# Designing an antibody Fv against a streptococcal relaxase

The target is a truncated MobA family endonuclease relaxase from Streptococcus.

Target sequence: MIELSNTNKQYQEIKDELVLEIAEIDMKLEETQEKIATLNKMVEVLINLKSEDHETRKLAKYDFAQMNMTESITLDRLNTDILKLQQELGNEINEYEEIARRQDSFVKIINTNKFTVLKFHENALLE

Starting Fv, with VH and VL each numbered sequentially: VH: QVQLQESGPGLVKPSETLSLTCTVSGYIMFDGTSWNWIRQPFGKGLEWMGYISGSGDTNFNPSLKNRVTISRDTSKNQFSLKLSSVTAADTAVYYCARLSPSGAFRYWGQGTTVTVSS VL: DIQMTQSPSSLSASVGDRVTITCRASQDIFNSLNWYQQKPGKAPKLLIYYASYLASGVPSRFSGSGSGTDYTFTISSLQPEDIATYFCQQSESLPITFGGGTKLEIK

The two are predicted to dock like this:
Amino acid sequence: MIELSNTNKQYQEIKDELVLEIAEIDMKLEETQEKIATLNKMVEVLINLKSEDHETRKLAKYDFAQMNMTESITLDRLNTDILKLQQELGNEINEYEEIARRQDSFVKIINTNKFTVLKFHENALLE
Amino acid sequence: QVQLQESGPGLVKPSETLSLTCTVSGYIMFDGTSWNWIRQPFGKGLEWMGYISGSGDTNFNPSLKNRVTISRDTSKNQFSLKLSSVTAADTAVYYCARLSPSGAFRYWGQGTTVTVSS
Amino acid sequence: DIQMTQSPSSLSASVGDRVTITCRASQDIFNSLNWYQQKPGKAPKLLIYYASYLASGVPSRFSGSGSGTDYTFTISSLQPEDIATYFCQQSESLPITFGGGTKLEIK
Repeated sequence: MIELSNTNKQYQEIKDELVLEIAEIDMKLEETQEKIATLNKMVEVLINLKSEDHETRKLAKYDFAQMNMTESITLDRLNTDILKLQQELGNEINEYEEIARRQDSFVKIINTNKFTVLKFHENALLE
Repeated sequence: QVQLQESGPGLVKPSETLSLTCTVSGYIMFDGTSWNWIRQPFGKGLEWMGYISGSGDTNFNPSLKNRVTISRDTSKNQFSLKLSSVTAADTAVYYCARLSPSGAFRYWGQGTTVTVSS
Repeated sequence: DIQMTQSPSSLSASVGDRVTITCRASQDIFNSLNWYQQKPGKAPKLLIYYASYLASGVPSRFSGSGSGTDYTFTISSLQPEDIATYFCQQSESLPITFGGGTKLEIK
């Protein structure tokens, strides 16, 4: 019982650290993907403002205003920013997957230890 | 901007297979992510049905007696549910959801009602 | 399977009241406990994750506490828009399981 209590405390402490760490990077991933989606929409708006189709131009003018876009926003600037965010997203995915691998390995080790301790106590045997 | 949306038939005959698809937008299905199906009979509690990971690993609720299959199509950013040999007891609202690393379901589809009736 | 026992199953309270809902797990779930709000005809909405963390965009009147097997969800001052069913959920062990729900009504 004392060994199980100490193992549970160790499990809780490390679980807390890993869960919060990976949750933080997951929030960053979500934010980066949202930024990319917004910039891609702005690219679409700039392209559609020059469309041959009147209804396409009309919708684009509406979206331009709704997104608070200004004439200082250019396709070159948007494409540069998108590429930078795509690299940031790639780095964040790599970090997420690294933390996830650490978390999975740790849980397997702790669960193995928990089963060994419980089996030891149940059998009343010492190793 | 992360959105999940269920699609599929709302009426299924008894003994047939219920088939649903969840379309994910605004989030990439990469390794280490978990994509889930959850159902809720009208006026009742929620039942987790299973998941597929971004890497393709699956796990299903044993209560569904091996009737569940979950698959994914990463090129379409979609994952799908099949529930075989349905009965009236399988009538429910079906949700797709992403399990976050904290163990919570932050993003849900709007739900689709599936009725099993002759 | 970890069973989640949620109480009460229904609750009636006045605007401004403090509301408390509890969940008990059949074994230690190590803070892997989440709380959801569900309004009729809608999907559940996450309010609290990992026992005590407030989800993004959720008003601060909602809170969670607890550890081990016993967890508590609190609304510090009930508002009219809080009419809903509330669920807890554990993710320490598969299968993922939910509490039976608490239907909250305004007097």

Every structure and outcome here is computed, not measured.

## VH T33N + VH S100D

VH Thr33 grazes target Tyr96, and VH Ser100 has no consistent contact. Does replacing both leave predicted binding about equal? Yes, so the starting Fv remains the working design. VH Asn33 makes no lasting contact, and VH Asp100 sits near the like charges of target Asp26 and Glu30, at no evident net cost.

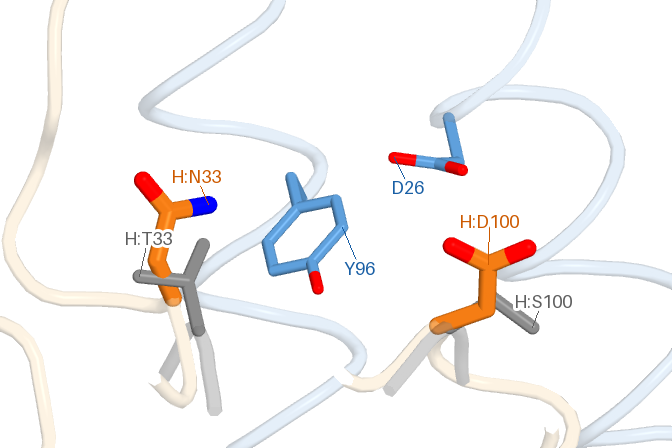
VH S100D + VH T33N with target Asp26 and Tyr96, showing old side chains in gray, new in orange and target residues in blue. Here and below, any dashes link polar atoms that lie close in one sampled model; the description keeps to bonds found in a majority of the models.

## VH G32A

VH Gly32 only brushes target Tyr96. Is predicted binding lost with alanine? No, it is gained, and this becomes the working design. The new methyl group rests against Tyr96, probably adding nonpolar contact while restraining a flexible loop.

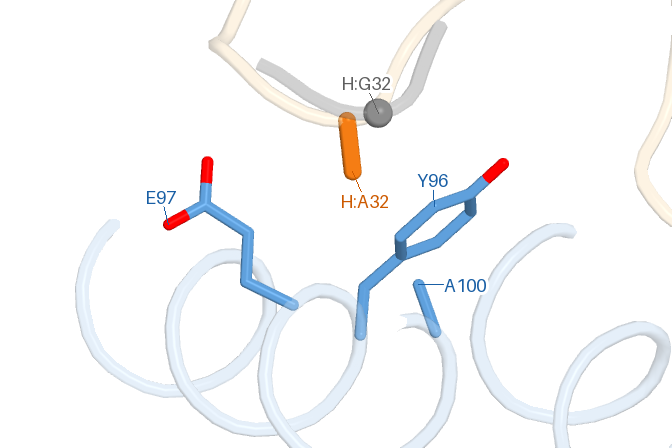
VH G32A with target Tyr96, Glu97 and Ala100.

## VH F30V + VL N31R

VH Phe30 lies against target Leu29, Ile93, Tyr96 and Glu97, while VL Asn31 skims target Gln12 and Asp16. Are these replacements expected to increase affinity? No, a decrease is expected, and both are dropped. VH Val30 reaches only Glu97, and VL Arg31 leans on Gln12. Uncovering the hydrophobic patch is the likely cost, though neither replacement is tested alone.

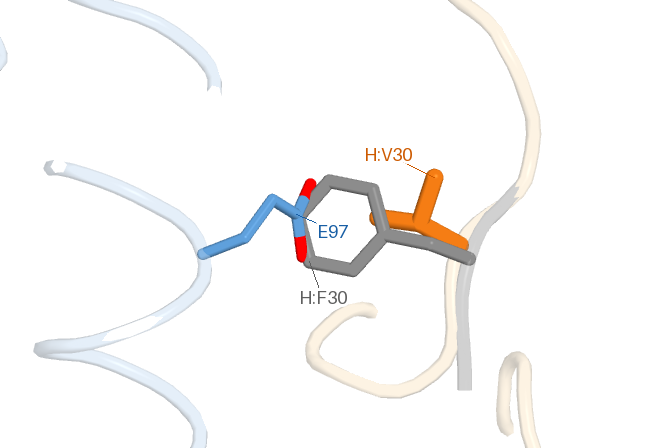
VH F30V with target Glu97, the old binder overlaid on the new pose.

## VH Y107F + VL S32T

VH Tyr107 touches and hydrogen-bonds to target Glu30, and VL Ser32 hydrogen-bonds to target Lys15. This variant and the working design are predicted to bind about equally: true or false? True, and the working design stays. Both hydrogen bonds disappear, but VH Phe107 still meets Glu30. Perhaps water serves these charged groups about as well.

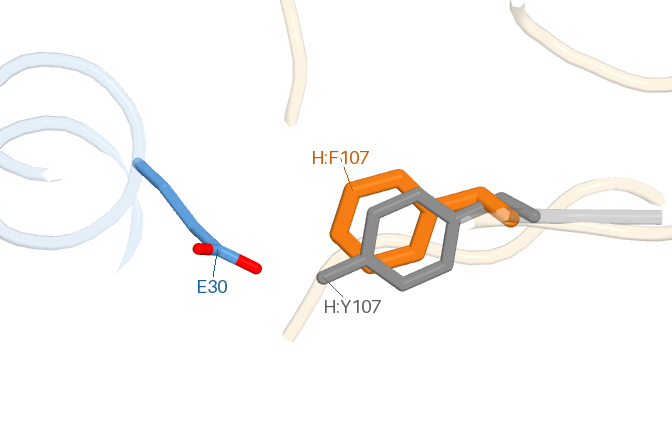
VH Y107F with target Glu30.

## VH A32Y

VH Ala32 rests against target Tyr96. Does a large ring here cost predicted binding? No, binding is preserved, and alanine stays. VH Tyr32 reaches target Glu97, Ala100 and Arg101, while VH Thr33 takes over at Tyr96. There seems to be room for bulk, but no reward.

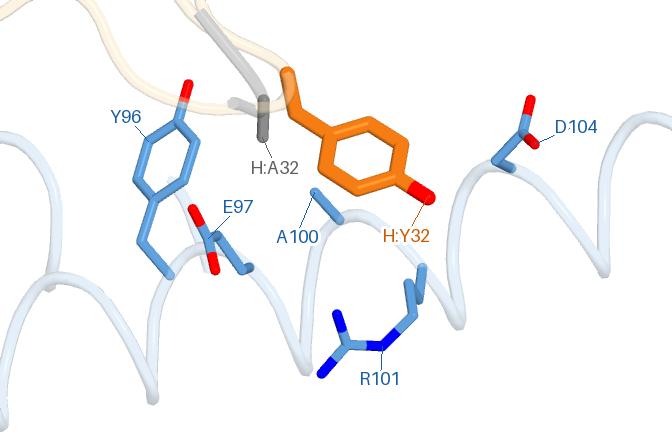
VH A32Y with target Tyr96, Glu97, Ala100, Arg101 and Asp104.

## VH D31G

VH Asp31 hydrogen-bonds through its backbone to target Glu97, with their negative charges close together. Should glycine raise affinity? No change is expected, so aspartate stays. VH Gly31 hardly meets Glu97, and VH Thr33 replaces VH Ala32 against target Tyr96. Relief from repulsion may be offset by the lost hydrogen bond.

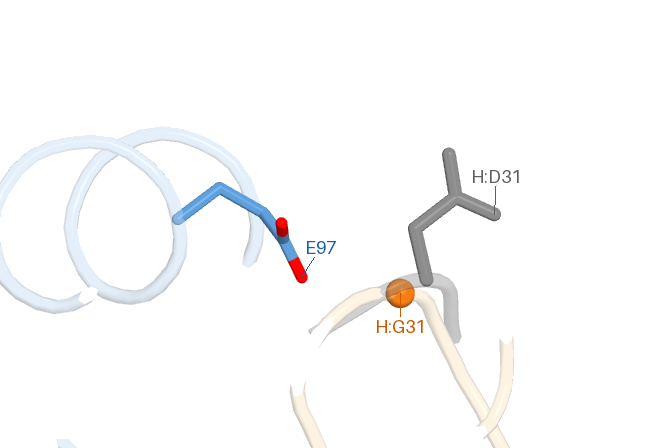
VH D31G with target Glu97.

## VH I28N + VH F30K

The backbone of VH Ile28 hydrogen-bonds to target Gln33, and VH Phe30 covers the patch around target Leu29 and Ile93. Is predicted binding about equal after both replacements? No, it is far worse, and they are discarded. Neither new residue holds a contact, and the Fv settles in a different position. A charged lysine probably suits this hydrophobic patch poorly, though VH Asn28 may share the blame.

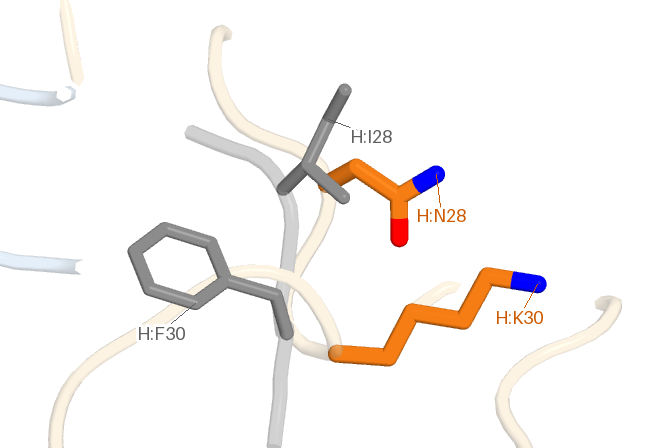
VH F30K + VH I28N, the old binder overlaid on the new pose, with no target residue near enough to draw.

## VH G26A + VH P101L

VH Gly26 lightly touches target Gln33, and VH Pro101 sits against target Ile22, Asp26 and Tyr96. Is binding lost in the prediction? No, it is gained, and both enter the working design.

VH Ala26 remains peripheral. VH Leu101 contacts target Ile22, Tyr96, Ile99 and Ala100, and its backbone hydrogen-bonds to Tyr96 and Gln103. VH Ser100 also gains a hydrogen bond to target Asp26. Leucine plausibly fills this hydrophobic hollow better, although the pair alone cannot assign credit.

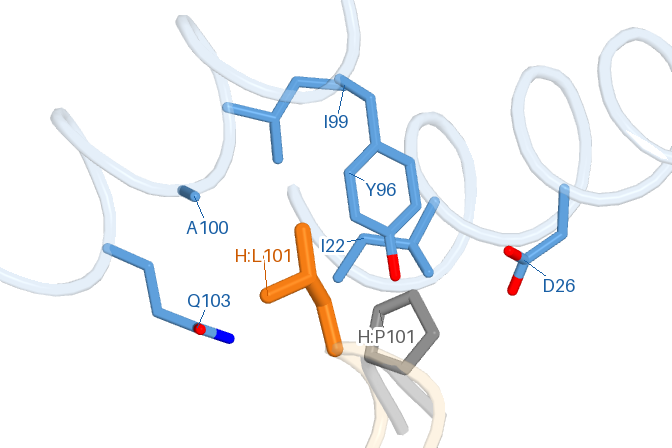
VH P101L with target Ile22, Asp26, Tyr96, Ile99, Ala100 and Gln103.

## VH L101W + VL Y50W

VH Leu101 occupies that hollow. VL Tyr50 lies along target Lys15, Asp16 and Val19, hydrogen-bonding to Gln12 and Asp16. Are tryptophans expected to increase affinity? No, a decrease is expected, and neither is kept. VH Trp101 reaches target Asp104 but loses Ile99 and the hydrogen bond to Gln103. VL Trp50 loses the bond to Gln12, and neighboring bonds to Lys15 vanish. Either ring may be too bulky.

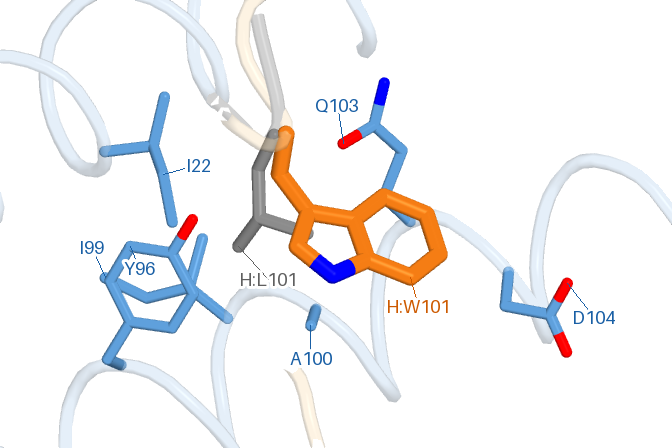
VH L101W with target Ile22, Tyr96, Ile99, Ala100, Gln103 and Asp104.

## VH F30Y + VL Y53H

VH Phe30 spans target Leu29, Ile93, Tyr96 and Glu97, and VL Tyr53 covers target Val19 and Leu20. These modest replacements leave predicted binding about equal: true or false? False; the variant binds worse and is set aside. VH Tyr30 retains only Leu29 and Ile93, while VL His53 just grazes Leu20. Added polarity at either hydrophobic patch could explain the decline.

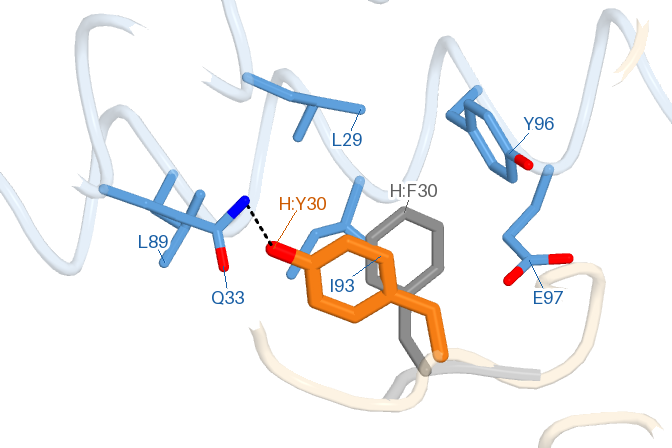
VH F30Y with target Leu29, Gln33, Leu89, Ile93, Tyr96 and Glu97.

## VH R98K

VH Arg98 forms a salt bridge with target Asp26 and hydrogen-bonds to target Tyr96. Does predicted binding decline with lysine? No, it is preserved, and arginine stays in the working design. VH Lys98 keeps the Tyr96 bond without the salt bridge, suggesting that the bridge is dispensable.

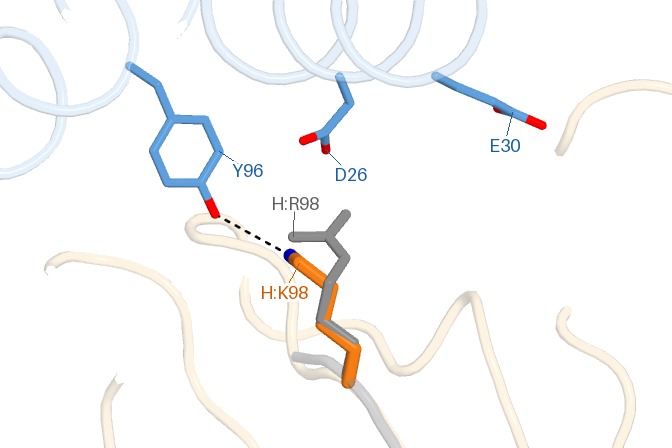
VH R98K with target Asp26, Glu30 and Tyr96.

## VH L101P

VH Leu101 nestles among target Ile22, Tyr96, Ile99 and Ala100. Is restoring proline expected to increase affinity? No, a decrease is expected, so leucine stays. Proline regains target Asp26 but loses Ile99, Ala100 and the backbone hydrogen bonds. Because VH Ala26 is still present, this design isolates leucine's benefit, which probably comes from longer reach and a freer backbone.

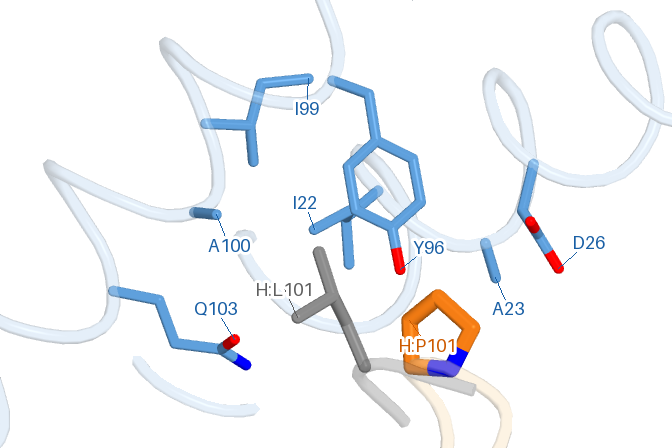
VH L101P with target Ile22, Ala23, Asp26, Tyr96, Ile99, Ala100 and Gln103.

## VH R98P + VL N31G

VH Arg98 links target Asp26 and Tyr96, while VL Asn31 lies loosely by target Gln12 and Asp16. Is the variant predicted to match the working design? No, it binds far worse in the model and is dropped. VH Pro98 has no lasting contact, and hydrogen bonds to target Glu30, Gln33 and Tyr96 disappear elsewhere. Proline may distort the base of CDR-H3, though a contribution from VL Gly31 cannot be excluded.

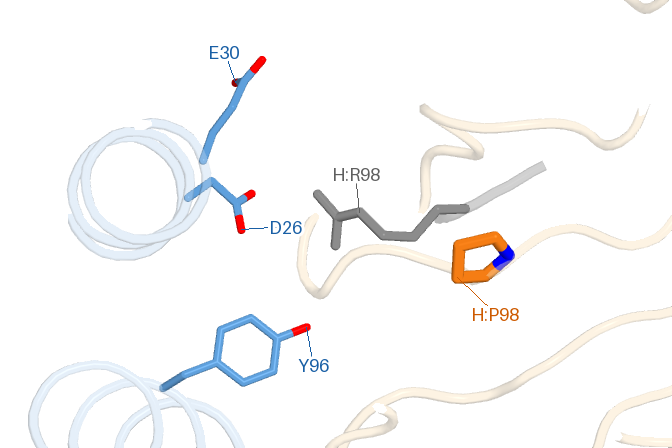
VH R98P with target Asp26, Glu30 and Tyr96.

## VH R98K + VH R106I

VH Arg98 and VH Arg106 form salt bridges with target Asp26 and Glu30, respectively, and Arg98 also bonds to target Tyr96. Is predicted binding lost on replacing both? No, it is gained, and this becomes the working design.

Both bridges go. VH Lys98 keeps the Tyr96 bond, VH Ile106 only brushes Asp26, and VH Thr33 settles against Tyr96. Since VH R98K alone was neutral, the gain points to isoleucine, by itself or together with lysine. The contacts do not readily explain it.

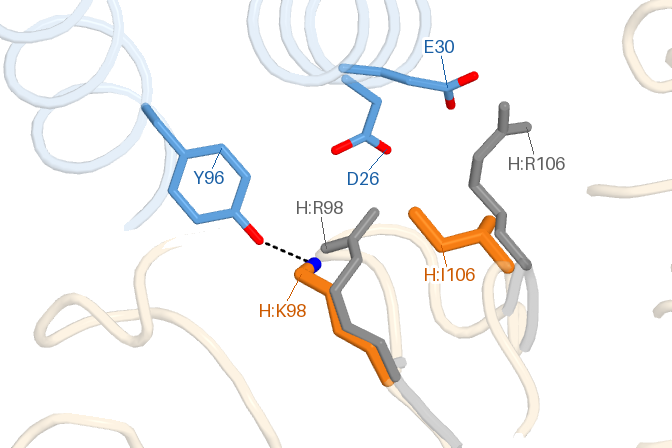
VH R98K + VH R106I with target Asp26, Glu30 and Tyr96.

## VL F30Q

VL Phe30 lies across target Asn8, Tyr11, Gln12 and Lys15. Should glutamine increase affinity? No change is expected, and phenylalanine stays. VL Gln30 keeps contact with Tyr11 and the backbone hydrogen bonds to Gln12 and Lys15, so the ring seems optional on this polar surface.

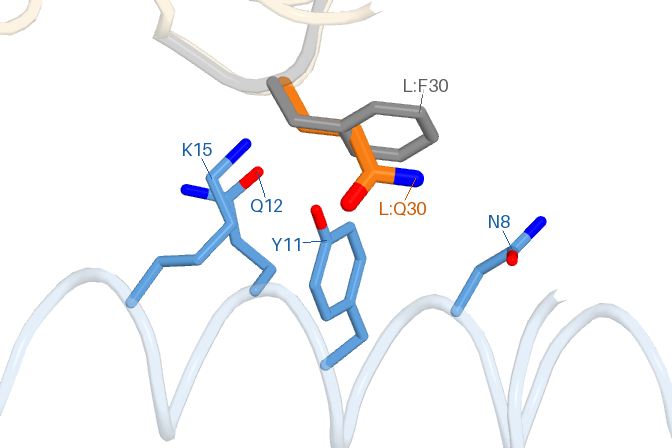
VL F30Q with target Asn8, Tyr11, Gln12 and Lys15.

## VL Y53K

VL Tyr53 covers target Val19 and Leu20. With lysine, predicted binding is about equal: true or false? True, and tyrosine stays. VL Lys53 loses Leu20 but still meets Val19, probably through its hydrocarbon stem. This tolerance hints that VH F30Y caused the earlier decline with VL Y53H, without proving it.

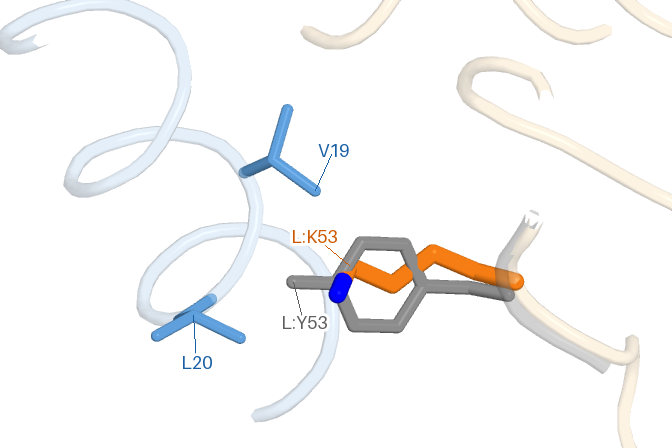
VL Y53K with target Val19 and Leu20.

## What this target wants

The best design carries VH G26A + VH G32A + VH R98K + VH P101L + VH R106I. It is predicted to bind far better than the start, with a confidently modelled interface.

Final sequence: VH: QVQLQESGPGLVKPSETLSLTCTVSAYIMFDATSWNWIRQPFGKGLEWMGYISGSGDTNFNPSLKNRVTISRDTSKNQFSLKLSSVTAADTAVYYCAKLSLSGAFIYWGQGTTVTVSS VL: DIQMTQSPSSLSASVGDRVTITCRASQDIFNSLNWYQQKPGKAPKLLIYYASYLASGVPSRFSGSGSGTDYTFTISSLQPEDIATYFCQQSESLPITFGGGTKLEIK

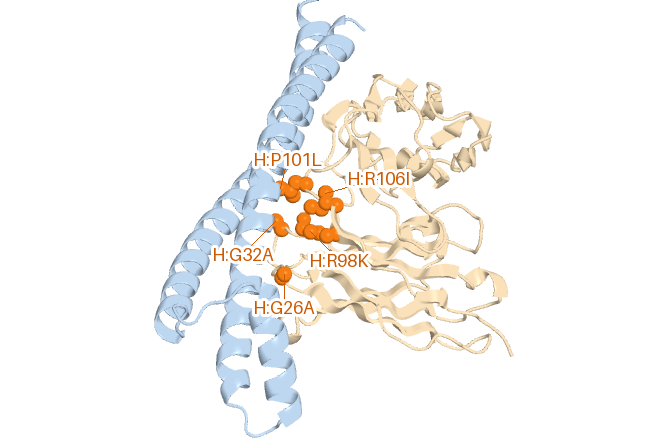
The whole final complex, with the target pale blue, the binder pale orange and side chains that differ from the start as orange spheres.

The predictions favor well-fitted nonpolar side chains around target Tyr96: phenylalanine at VH 30 against target Leu29 and Ile93, alanine at VH 32, and leucine at VH 101 against target Ile22, Ile99 and Ala100. At VH 98, lysine or arginine supplies a hydrogen bond to Tyr96. Salt bridges to target Asp26 and Glu30 appear unnecessary, and isoleucine is favored at VH 106 alongside VH Lys98.

VL Tyr50 and VL Glu92 hold the stretch from target Tyr11 to Val19, though only Tyr50 was varied, while VL 30 and VL 53 tolerate polar replacements. The predictions argue against proline at VH 101 and glycine at VH 32. With less certainty, because these came in paired replacements, they also disfavor smaller or more polar residues at VH 30, proline at VH 98, and tryptophan at VH 101 or VL 50.